The target is the bacterial ribonuclease VapC: MRALLDVNVLIALMDAGHAHHQIAMNWLDKNLSSGWASCPITQNGCIRIMSQPSYPGALPVAHVAERLAEASESVEHEFWPDSISLLDSGVFNWSSMLGHRQVTDIYLLTLALQHQARFVTLDRRITIDSVKGATAEQLIYLHG

The starting binder is an antibody Fv: VH: EVKLVESGGDLVKPGGSLKLSCAASGFTIRSYQMSWVRQTPDKRLEWVATIMRIFSFIYYPDSVKGRFTISRDNAKNTLYLQIDSLKSEDTAIYFCARYTSYDGDVYWGQGTSVTVSS VL: DIVMTQSPATLSVTPGDRVSLSCRASQTIDNNLHWYQQKSHESPRLLIKFASTLESGIPSRFSGSGSGSDFTLSINSVEPEDVGVYYCQNVLILPFTFGGGTKLEIK

Computed backbone of the complex, before any changes:
Amino acid sequence: MRALLDVNVLIALMDAGHAHHQIAMNWLDKNLSSGWASCPITQNGCIRIMSQPSYPGALPVAHVAERLAEASESVEHEFWPDSISLLDSGVFNWSSMLGHRQVTDIYLLTLALQHQARFVTLDRRITIDSVKGATAEQLIYLHG
Amino acid sequence: EVKLVESGGDLVKPGGSLKLSCAASGFTIRSYQMSWVRQTPDKRLEWVATIMRIFSFIYYPDSVKGRFTISRDNAKNTLYLQIDSLKSEDTAIYFCARYTSYDGDVYWGQGTSVTVSS
Amino acid sequence: DIVMTQSPATLSVTPGDRVSLSCRASQTIDNNLHWYQQKSHESPRLLIKFASTLESGIPSRFSGSGSGSDFTLSINSVEPEDVGVYYCQNVLILPFTFGGGTKLEIK
């Protein structure tokens, strides 16, 4: 299954000083033949966060964008446009959400399900039960 | 047949610079994790640079960071190591190596000799 | 950095002997350890990958064992062509550090 990489995974891959850099790189290298994906939210999030003045070793916006574009030119990468409304009834289990911090992750997991793919994240706060029809194989936590 | 052939080793003075090359055949260099490993005269092996196939990420140990630059030319299927501000402790045989993380295979070239003499 | 410590530094043997070479990591690396043989004037040759997996084309008299931080390379009947230096390598976390080597020689 192709892997939609969460914003936090993309950041970990893009920054050699990141605490989870080698774990993310090792995972993607082992799974590269299955392919990976990005979408407008993950691209925007990666570029915006890594260019913030408060980010350790922050880079200019154009530099982050250029590096991410270069990575996305590989045959293993797919771009997925946004195709899901969070307001669409029957897709999300809003009663199982614990807080505002999971809203983007739930969207991304749903986008991955639409592509019959898996969502890869460093965030353990999202559960498979948040999205109807998700299976355990479709949500990958890096870190165990 | 996988082959790695290093070249560009020389006798150089401290403070100088040198560029090593590794010509790869039998595989596409862009598709693999590529490394430089050196062997000093006392037979110690030291990993000194890696370039990943993913995101073209580059790693150095602290002992060489800022002086060593790994790069690749995918059109020429060639790996490079630029060594600046050469020190006597950089005297070594330099090997390029191809590493595959999923099955652990490692292929080595024959090496190229660098001597730094004051 | 993970420090790899090999012992003994030199091992003198008679052909046919069973020998064991030790490698210790300064922290756990699970099974992420490779073993190499280097003969005089040659590049290193991969023998064992991931602590215990024999590389293709390597004689079955070589075997590897251990996990975590303590690892052993065994040769169950040493042959004259086994003379050389043996290295272990951490392959868990960069830098992929090597041990100092064990020299195997014939008495």

Numbering is sequential along each chain shown. Binder residues are marked heavy or light, and all others belong to VapC. Every structure and outcome here comes from prediction, and none from experiment.

The site is largely helical. A hydrophobic patch including L13, M14, M25, L28 and L32 meets heavy I54, F55 and F57 of CDR-H2. Beside it lie the polar H21 and Q22, reached by heavy Y59 and CDR-L3 respectively, and the charged pair D29 and K30, which faces CDR-H3. Heavy R53 also engages D29. Each round is compared with the parent, the best design up to that point.

## Round 1: heavy 52 and 101

The replacements are heavy M52Q in CDR-H2 and heavy S101A in CDR-H3. The methionine rests against M25, and the serine hydrogen-bonds to D29.

The pair is predicted to be beneficial and is carried forward. Heavy Q52 keeps the M25 contact and takes over hydrogen bonding to D29, while heavy A101 fits against D29 and K30. The gain may come from adding packing while D29 keeps a polar partner, though neither replacement is tested alone.

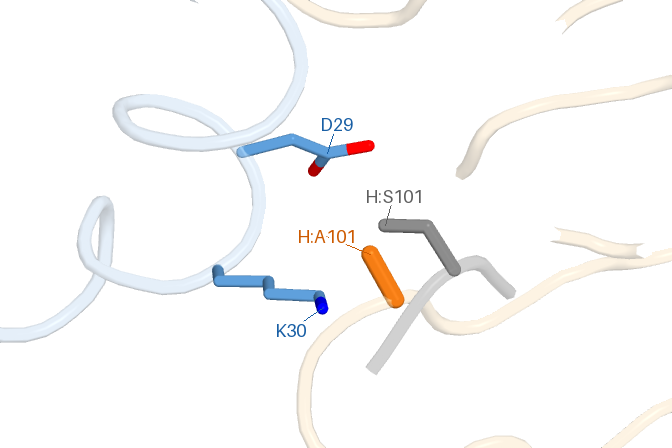
Heavy S101A beside D29 and K30, with the old side chain gray, the new one orange and target residues blue. Dashes in these pictures mark polar contacts in a single prediction; the discussion ignores those that don't recur across predictions.

## Round 2: heavy 102

Heavy Y102E puts an acid in place of a CDR-H3 tyrosine that only grazes K30 in the parent.

Predicted binding is stronger, and this design becomes the parent. The glutamate lies against K30 and hydrogen-bonds to S33, and light N32 gains a hydrogen bond to K30. A flexible, negatively charged side chain probably suits this lysine and serine better than a bulky ring does.

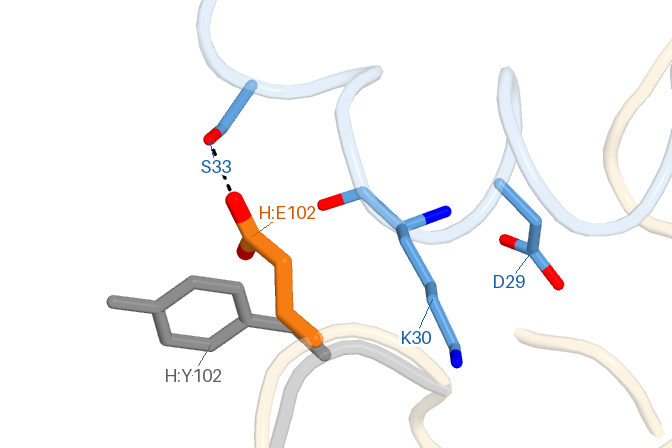
Heavy Y102E with target D29, K30 and S33.

## Round 3: heavy 59

Heavy Y59L replaces the CDR-H2 tyrosine that both leans on H21 and hydrogen-bonds to it.

The predicted effect is strongly negative. Leucine finds no lasting contact, and the hydrogen bonds from heavy Q52 to D29 and light N32 to K30 also disappear. The tyrosine's reach and hydroxyl seem to secure one edge of the interface, steadying contacts farther away.

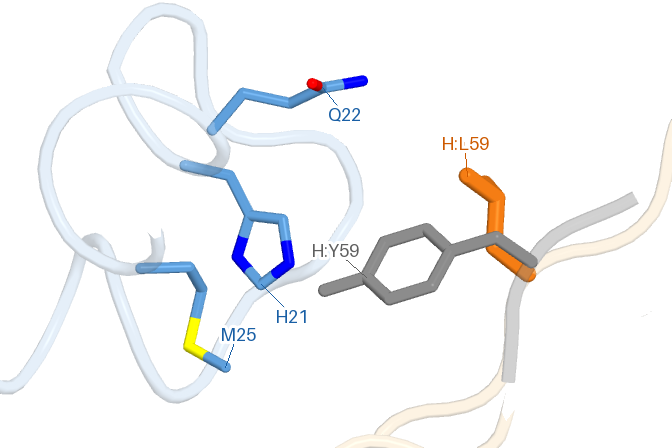
Heavy Y59L with target H21, Q22 and M25.

## Round 4: heavy 101

Heavy A101E introduces glutamate where alanine sits against D29 and K30.

Predicted binding is much weaker, and the complex cannot be modelled with confidence. A plausible cause is that glutamate crowds a tight space while bringing its negative charge close to that of D29.

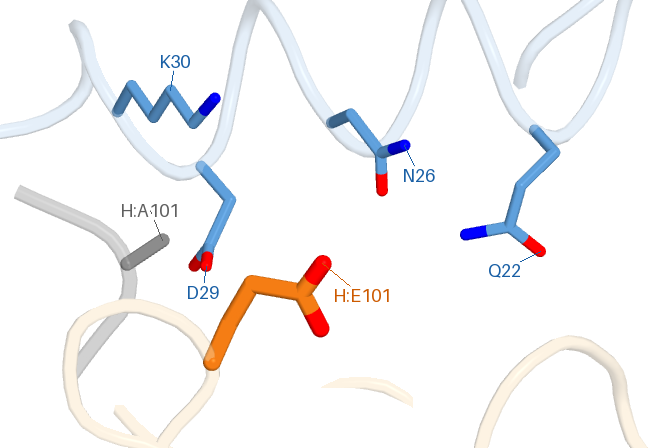
Heavy A101E with target Q22, N26, D29 and K30.

## Round 5: heavy 53

Heavy R53Y changes a CDR-H2 arginine that forms a salt bridge with D29, hydrogen-bonds to its backbone and touches L32.

The replacement is predicted to be highly deleterious. Tyrosine keeps only the L32 contact. Heavy I54 also loses M25 and D29, and heavy F55 loses W36, suggesting that the arginine's hold on D29 helps seat the neighboring hydrophobic residues.

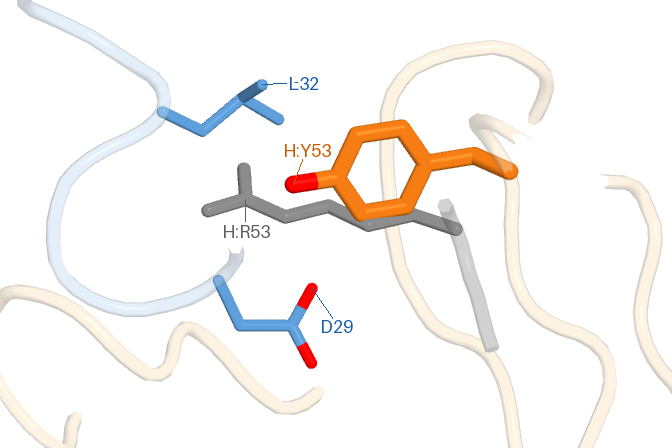
Heavy R53Y with target D29 and L32.

## Round 6: heavy 53 and 59, light 50 and 94

Heavy R53I and Y59N alter the partners of D29, L32 and H21. They come with light F50R, at a CDR-L2 residue that brushes K30, and light L94M, at a CDR-L3 residue whose backbone hydrogen-bonds to Q22.

The predicted effect is strongly negative, with no reliable placement of the antibody. Removing two polar anchors could account for this, and an arginine near K30 may add repulsion, but the four effects cannot be separated.

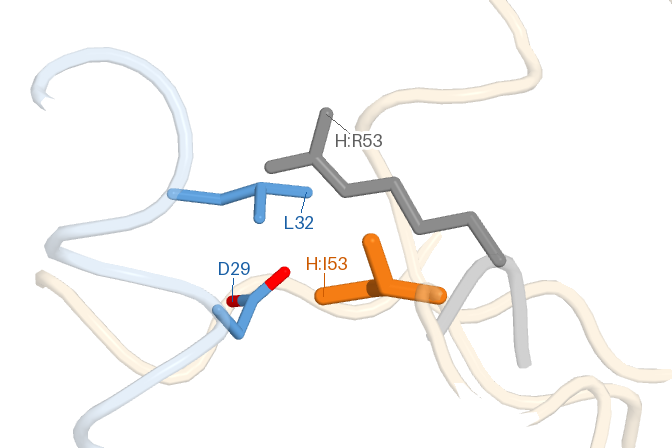
Heavy R53I with target D29 and L32.

## Round 7: heavy 57, light 32, 50 and 91

Heavy F57T is combined with light N32D, F50Y and V91L. Heavy F57 covers L13, M14, A16, H21 and M25. Light N32, in CDR-L1, hydrogen-bonds to K30, light F50 skims the same lysine, and light V91 has no stable target contact.

The set is predicted to be beneficial, and all four replacements enter the parent. Light D32 now forms a salt bridge with K30, and light Y50 settles against it. Heavy E102 adds contacts with S33 and the L32 backbone, and light L94 rests on Q22. Heavy T57 only grazes the surface, while light L91 stays out of contact. Better pairing around K30 may outweigh the lost aromatic packing, although no single replacement can be credited.

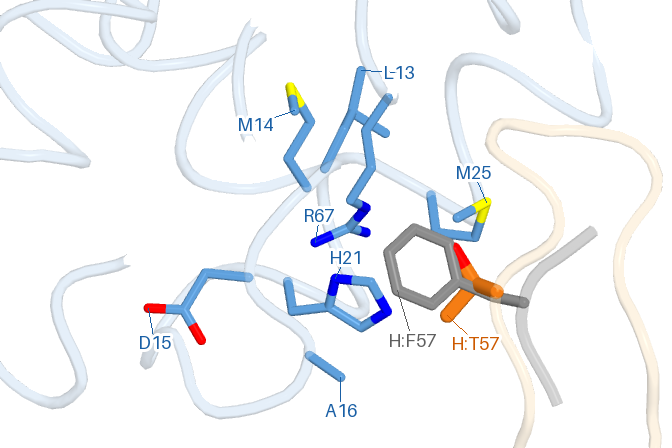
Heavy F57T with target residues including L13, M14, A16, H21 and M25.

## Round 8: heavy 53 and 59, light 32 and 92

The replacements are heavy R53L and Y59I with light D32S and L92V. The outgoing residues bond to D29, H21, K30 and N26 respectively, the last through the binder's backbone.

Predicted binding is weaker. Heavy L53 spreads over M25, L28, D29 and L32, and heavy I59 meets A16, but light S32 loses K30 and light V92 hardly reaches Q22 or N26. Heavy R30 and S31 pick up contacts at target E73, S74 and E76, while heavy Q52 and I54 let go of D29. The new contacts apparently do not repay the loss of two salt bridges and the H21 bond.

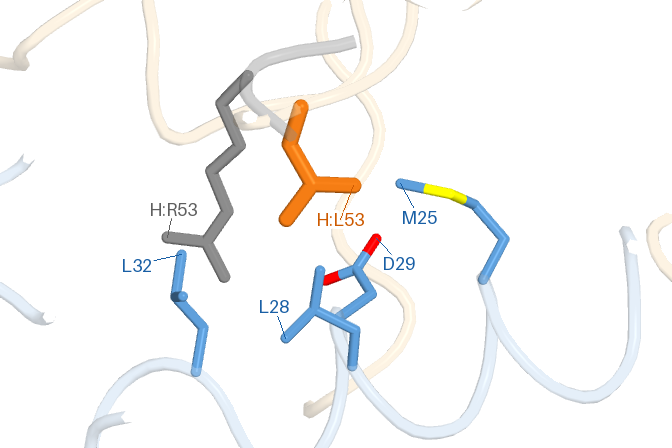
Heavy R53L with target M25, L28, D29 and L32.

## Round 9: heavy 57 and 59

Heavy T57S trims a residue in faint contact with L13, A16, H21 and M25, and heavy Y59D replaces the tyrosine on H21.

Together they are predicted to be highly deleterious. Heavy S57 gains a hydrogen bond to H21, but heavy D59 scarcely meets H21 or Q22, and heavy Q52 and I54 again lose D29. The resemblance to round 3 makes the missing tyrosine the likelier cause.

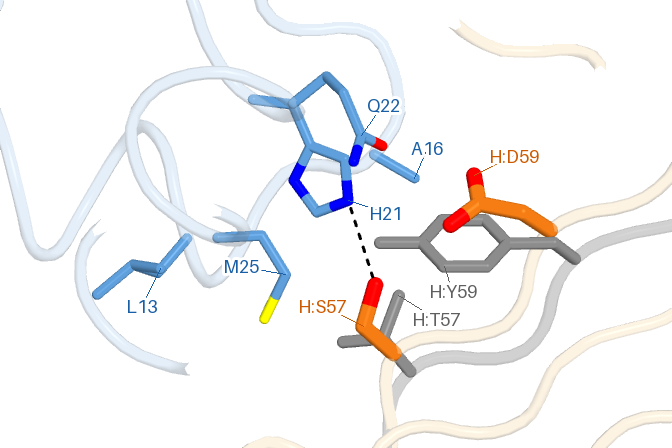
Heavy T57S and Y59D with target L13, A16, H21, Q22 and M25.

## Round 10: heavy 54

Heavy I54S places a small polar residue where isoleucine nestles among M25, L28, D29 and L32.

The predicted effect is negative. Serine makes only glancing contact with all four, and although heavy F55 gains L28, heavy R53 loses both bonds to D29. Hydrophobic bulk here probably fills the patch and helps position the adjacent arginine.

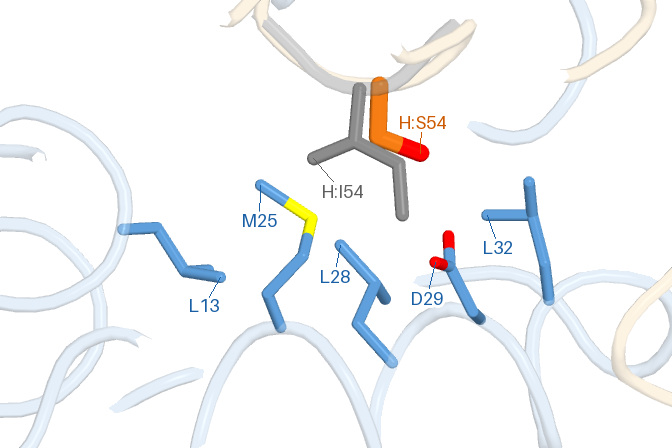
Heavy I54S with target L13, M25, L28, D29 and L32.

## Round 11: heavy 54, 55 and 101, light 32

Heavy I54L, F55R and A101V accompany light D32N. In the parent, heavy I54 occupies the hydrophobic patch, heavy F55 touches M14 and A71, heavy A101 abuts D29 and K30, and light D32 pairs with K30.

Predicted binding is far weaker, and no trustworthy arrangement emerges. A charge on the nonpolar surface and a branched side chain at heavy 101 are both possible causes.

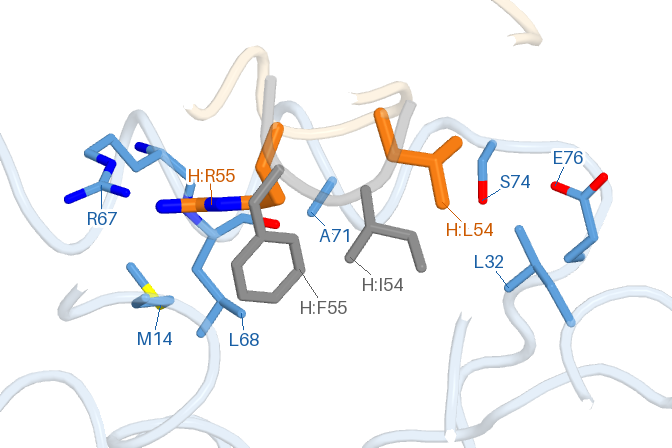
Heavy I54L and F55R laid onto the parent's pose, near target M14, L32, R67, L68 and A71.

## Round 12: heavy 53 and 57, light 32 and 92

Heavy R53K and light L92K join two reversions, heavy T57F and light D32N. Heavy R53 and light D32 supply the salt bridges to D29 and K30, heavy T57 skims the patch, and the backbone of light L92 bonds to N26.

The predicted effect is strongly negative. Heavy F57 regains broad packing, light K92 keeps the backbone bond and light N32 hydrogen-bonds to K30. Heavy K53, however, touches only L32, so both salt bridges are gone. Positive charge alone seems insufficient at heavy 53, perhaps because arginine's forked tip can engage the side chain and backbone of D29 together.

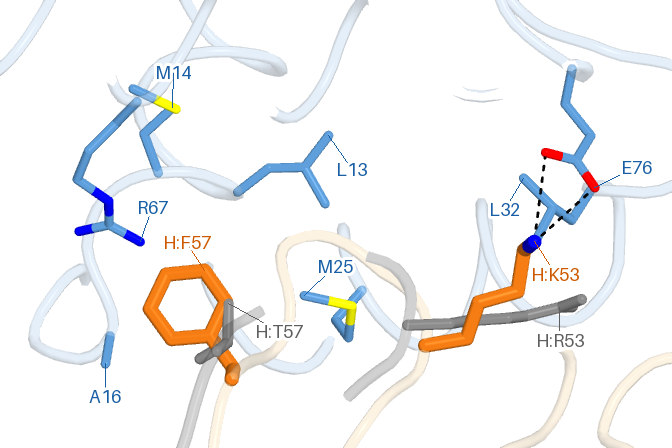
Heavy T57F and R53K with target residues including L13, M14, M25, L32 and R67.

## Round 13: heavy 54 and 101

Heavy I54H and A101Q put polar side chains in place of the isoleucine on the hydrophobic patch and the alanine against D29 and K30.

The pair is predicted to be highly deleterious, and the binding geometry is left uncertain. Histidine may match the nonpolar surface poorly, and glutamine may be too long for the alanine's space.

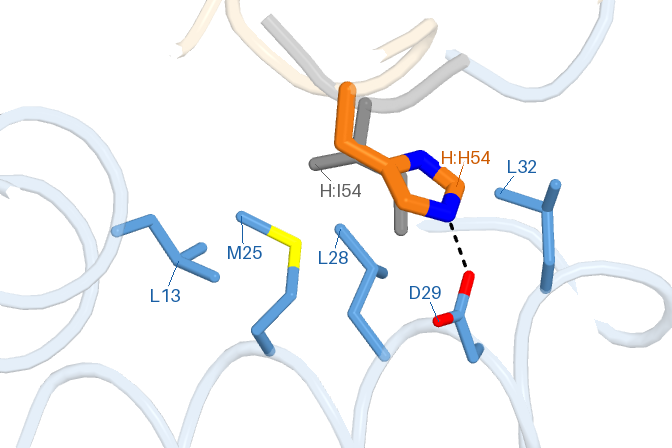
Heavy I54H with target L13, M25, L28, D29 and L32.

## Round 14: heavy 54, 55, 59 and 101

Heavy I54M, F55V, Y59M and A101R change two residues on the hydrophobic patch, the partner of H21 and the alanine beside D29 and K30.

Predicted binding is much weaker. Heavy M54 shifts to L28, W36 and A71, heavy V55 keeps only M14, and heavy M59 loses H21. Heavy R101 hydrogen-bonds to N26 but brings its positive charge close to K30. That repulsion and the lost H21 anchor probably both contribute.

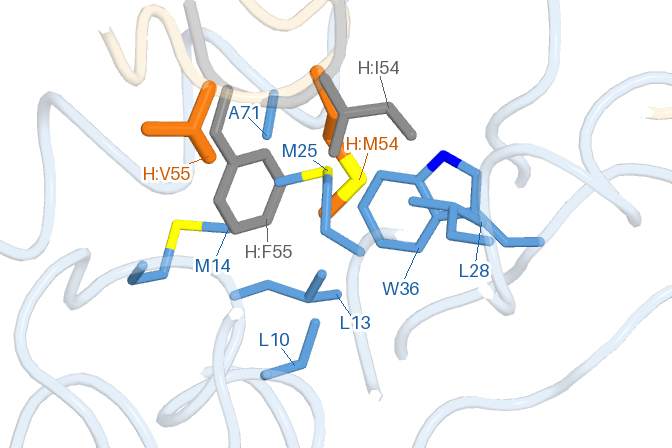
Heavy I54M and F55V with target residues including M14, L28, W36 and A71.

## Round 15: heavy 54, 59, 101 and 102

The replacements are heavy I54L, Y59N, A101N and E102D. The first three positions face the hydrophobic patch, H21 and the charged pair respectively. Heavy E102 lies along K30 and hydrogen-bonds to S33 and the backbone of L32 and S33.

The predicted effect is strongly negative. No dependable complex forms in the model, so contacts cannot explain the result. Shorter side chains at heavy 59 and 102 may fall short of their partners, while heavy 101 again grows.

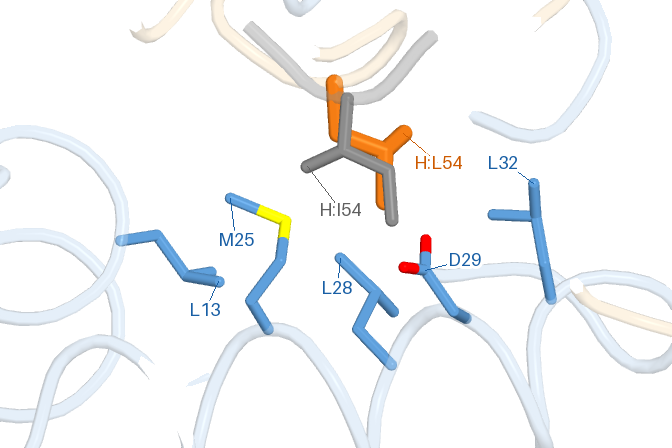
Heavy I54L with target L13, M25, L28, D29 and L32.

## The final design

The best design is the parent established in round 7: VH: EVKLVESGGDLVKPGGSLKLSCAASGFTIRSYQMSWVRQTPDKRLEWVATIQRIFSTIYYPDSVKGRFTISRDNAKNTLYLQIDSLKSEDTAIYFCARYTAEDGDVYWGQGTSVTVSS VL: DIVMTQSPATLSVTPGDRVSLSCRASQTIDNDLHWYQQKSHESPRLLIKYASTLESGIPSRFSGSGSGSDFTLSINSVEPEDVGVYYCQNLLILPFTFGGGTKLEIK

It carries heavy M52Q, F57T, S101A and Y102E with light N32D, F50Y and V91L. Its predicted binding is far stronger than that of the starting Fv, and its interface is modelled with confidence.

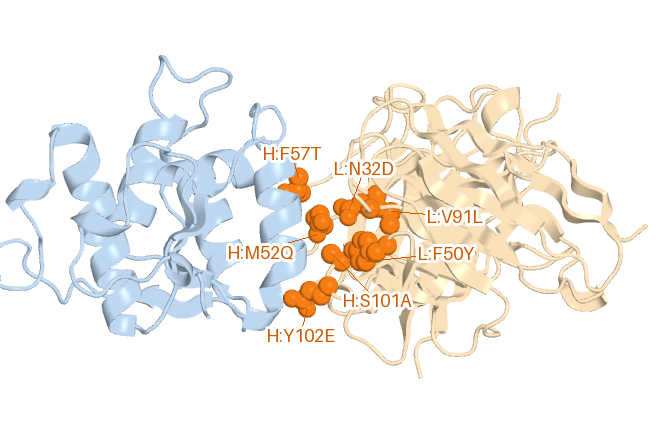
The final complex, with VapC pale blue, the binder pale orange and side chains that differ from the start as orange spheres.

## What VapC wants from a binder

The predictions favor a hydrophobic center held by specific polar contacts. Heavy I54 and F55 cover the nonpolar patch, while a large ring at heavy 57 appears dispensable. Arginine at heavy 53 and glutamine at heavy 52 hold D29, and tyrosine at heavy 59 anchors H21. Around K30 and S33, the favored arrangement has acids at heavy 102 and light 32, with tyrosine at light 50. Light L92 and L94 complete the edge at N26 and Q22.

The predictions disfavor replacing heavy R53 or Y59, even where new packing appears, and putting a small polar residue at heavy 54. Heavy 101 seems best kept small: every variant with a side chain larger than serine there fares far worse, although only glutamate is tested alone.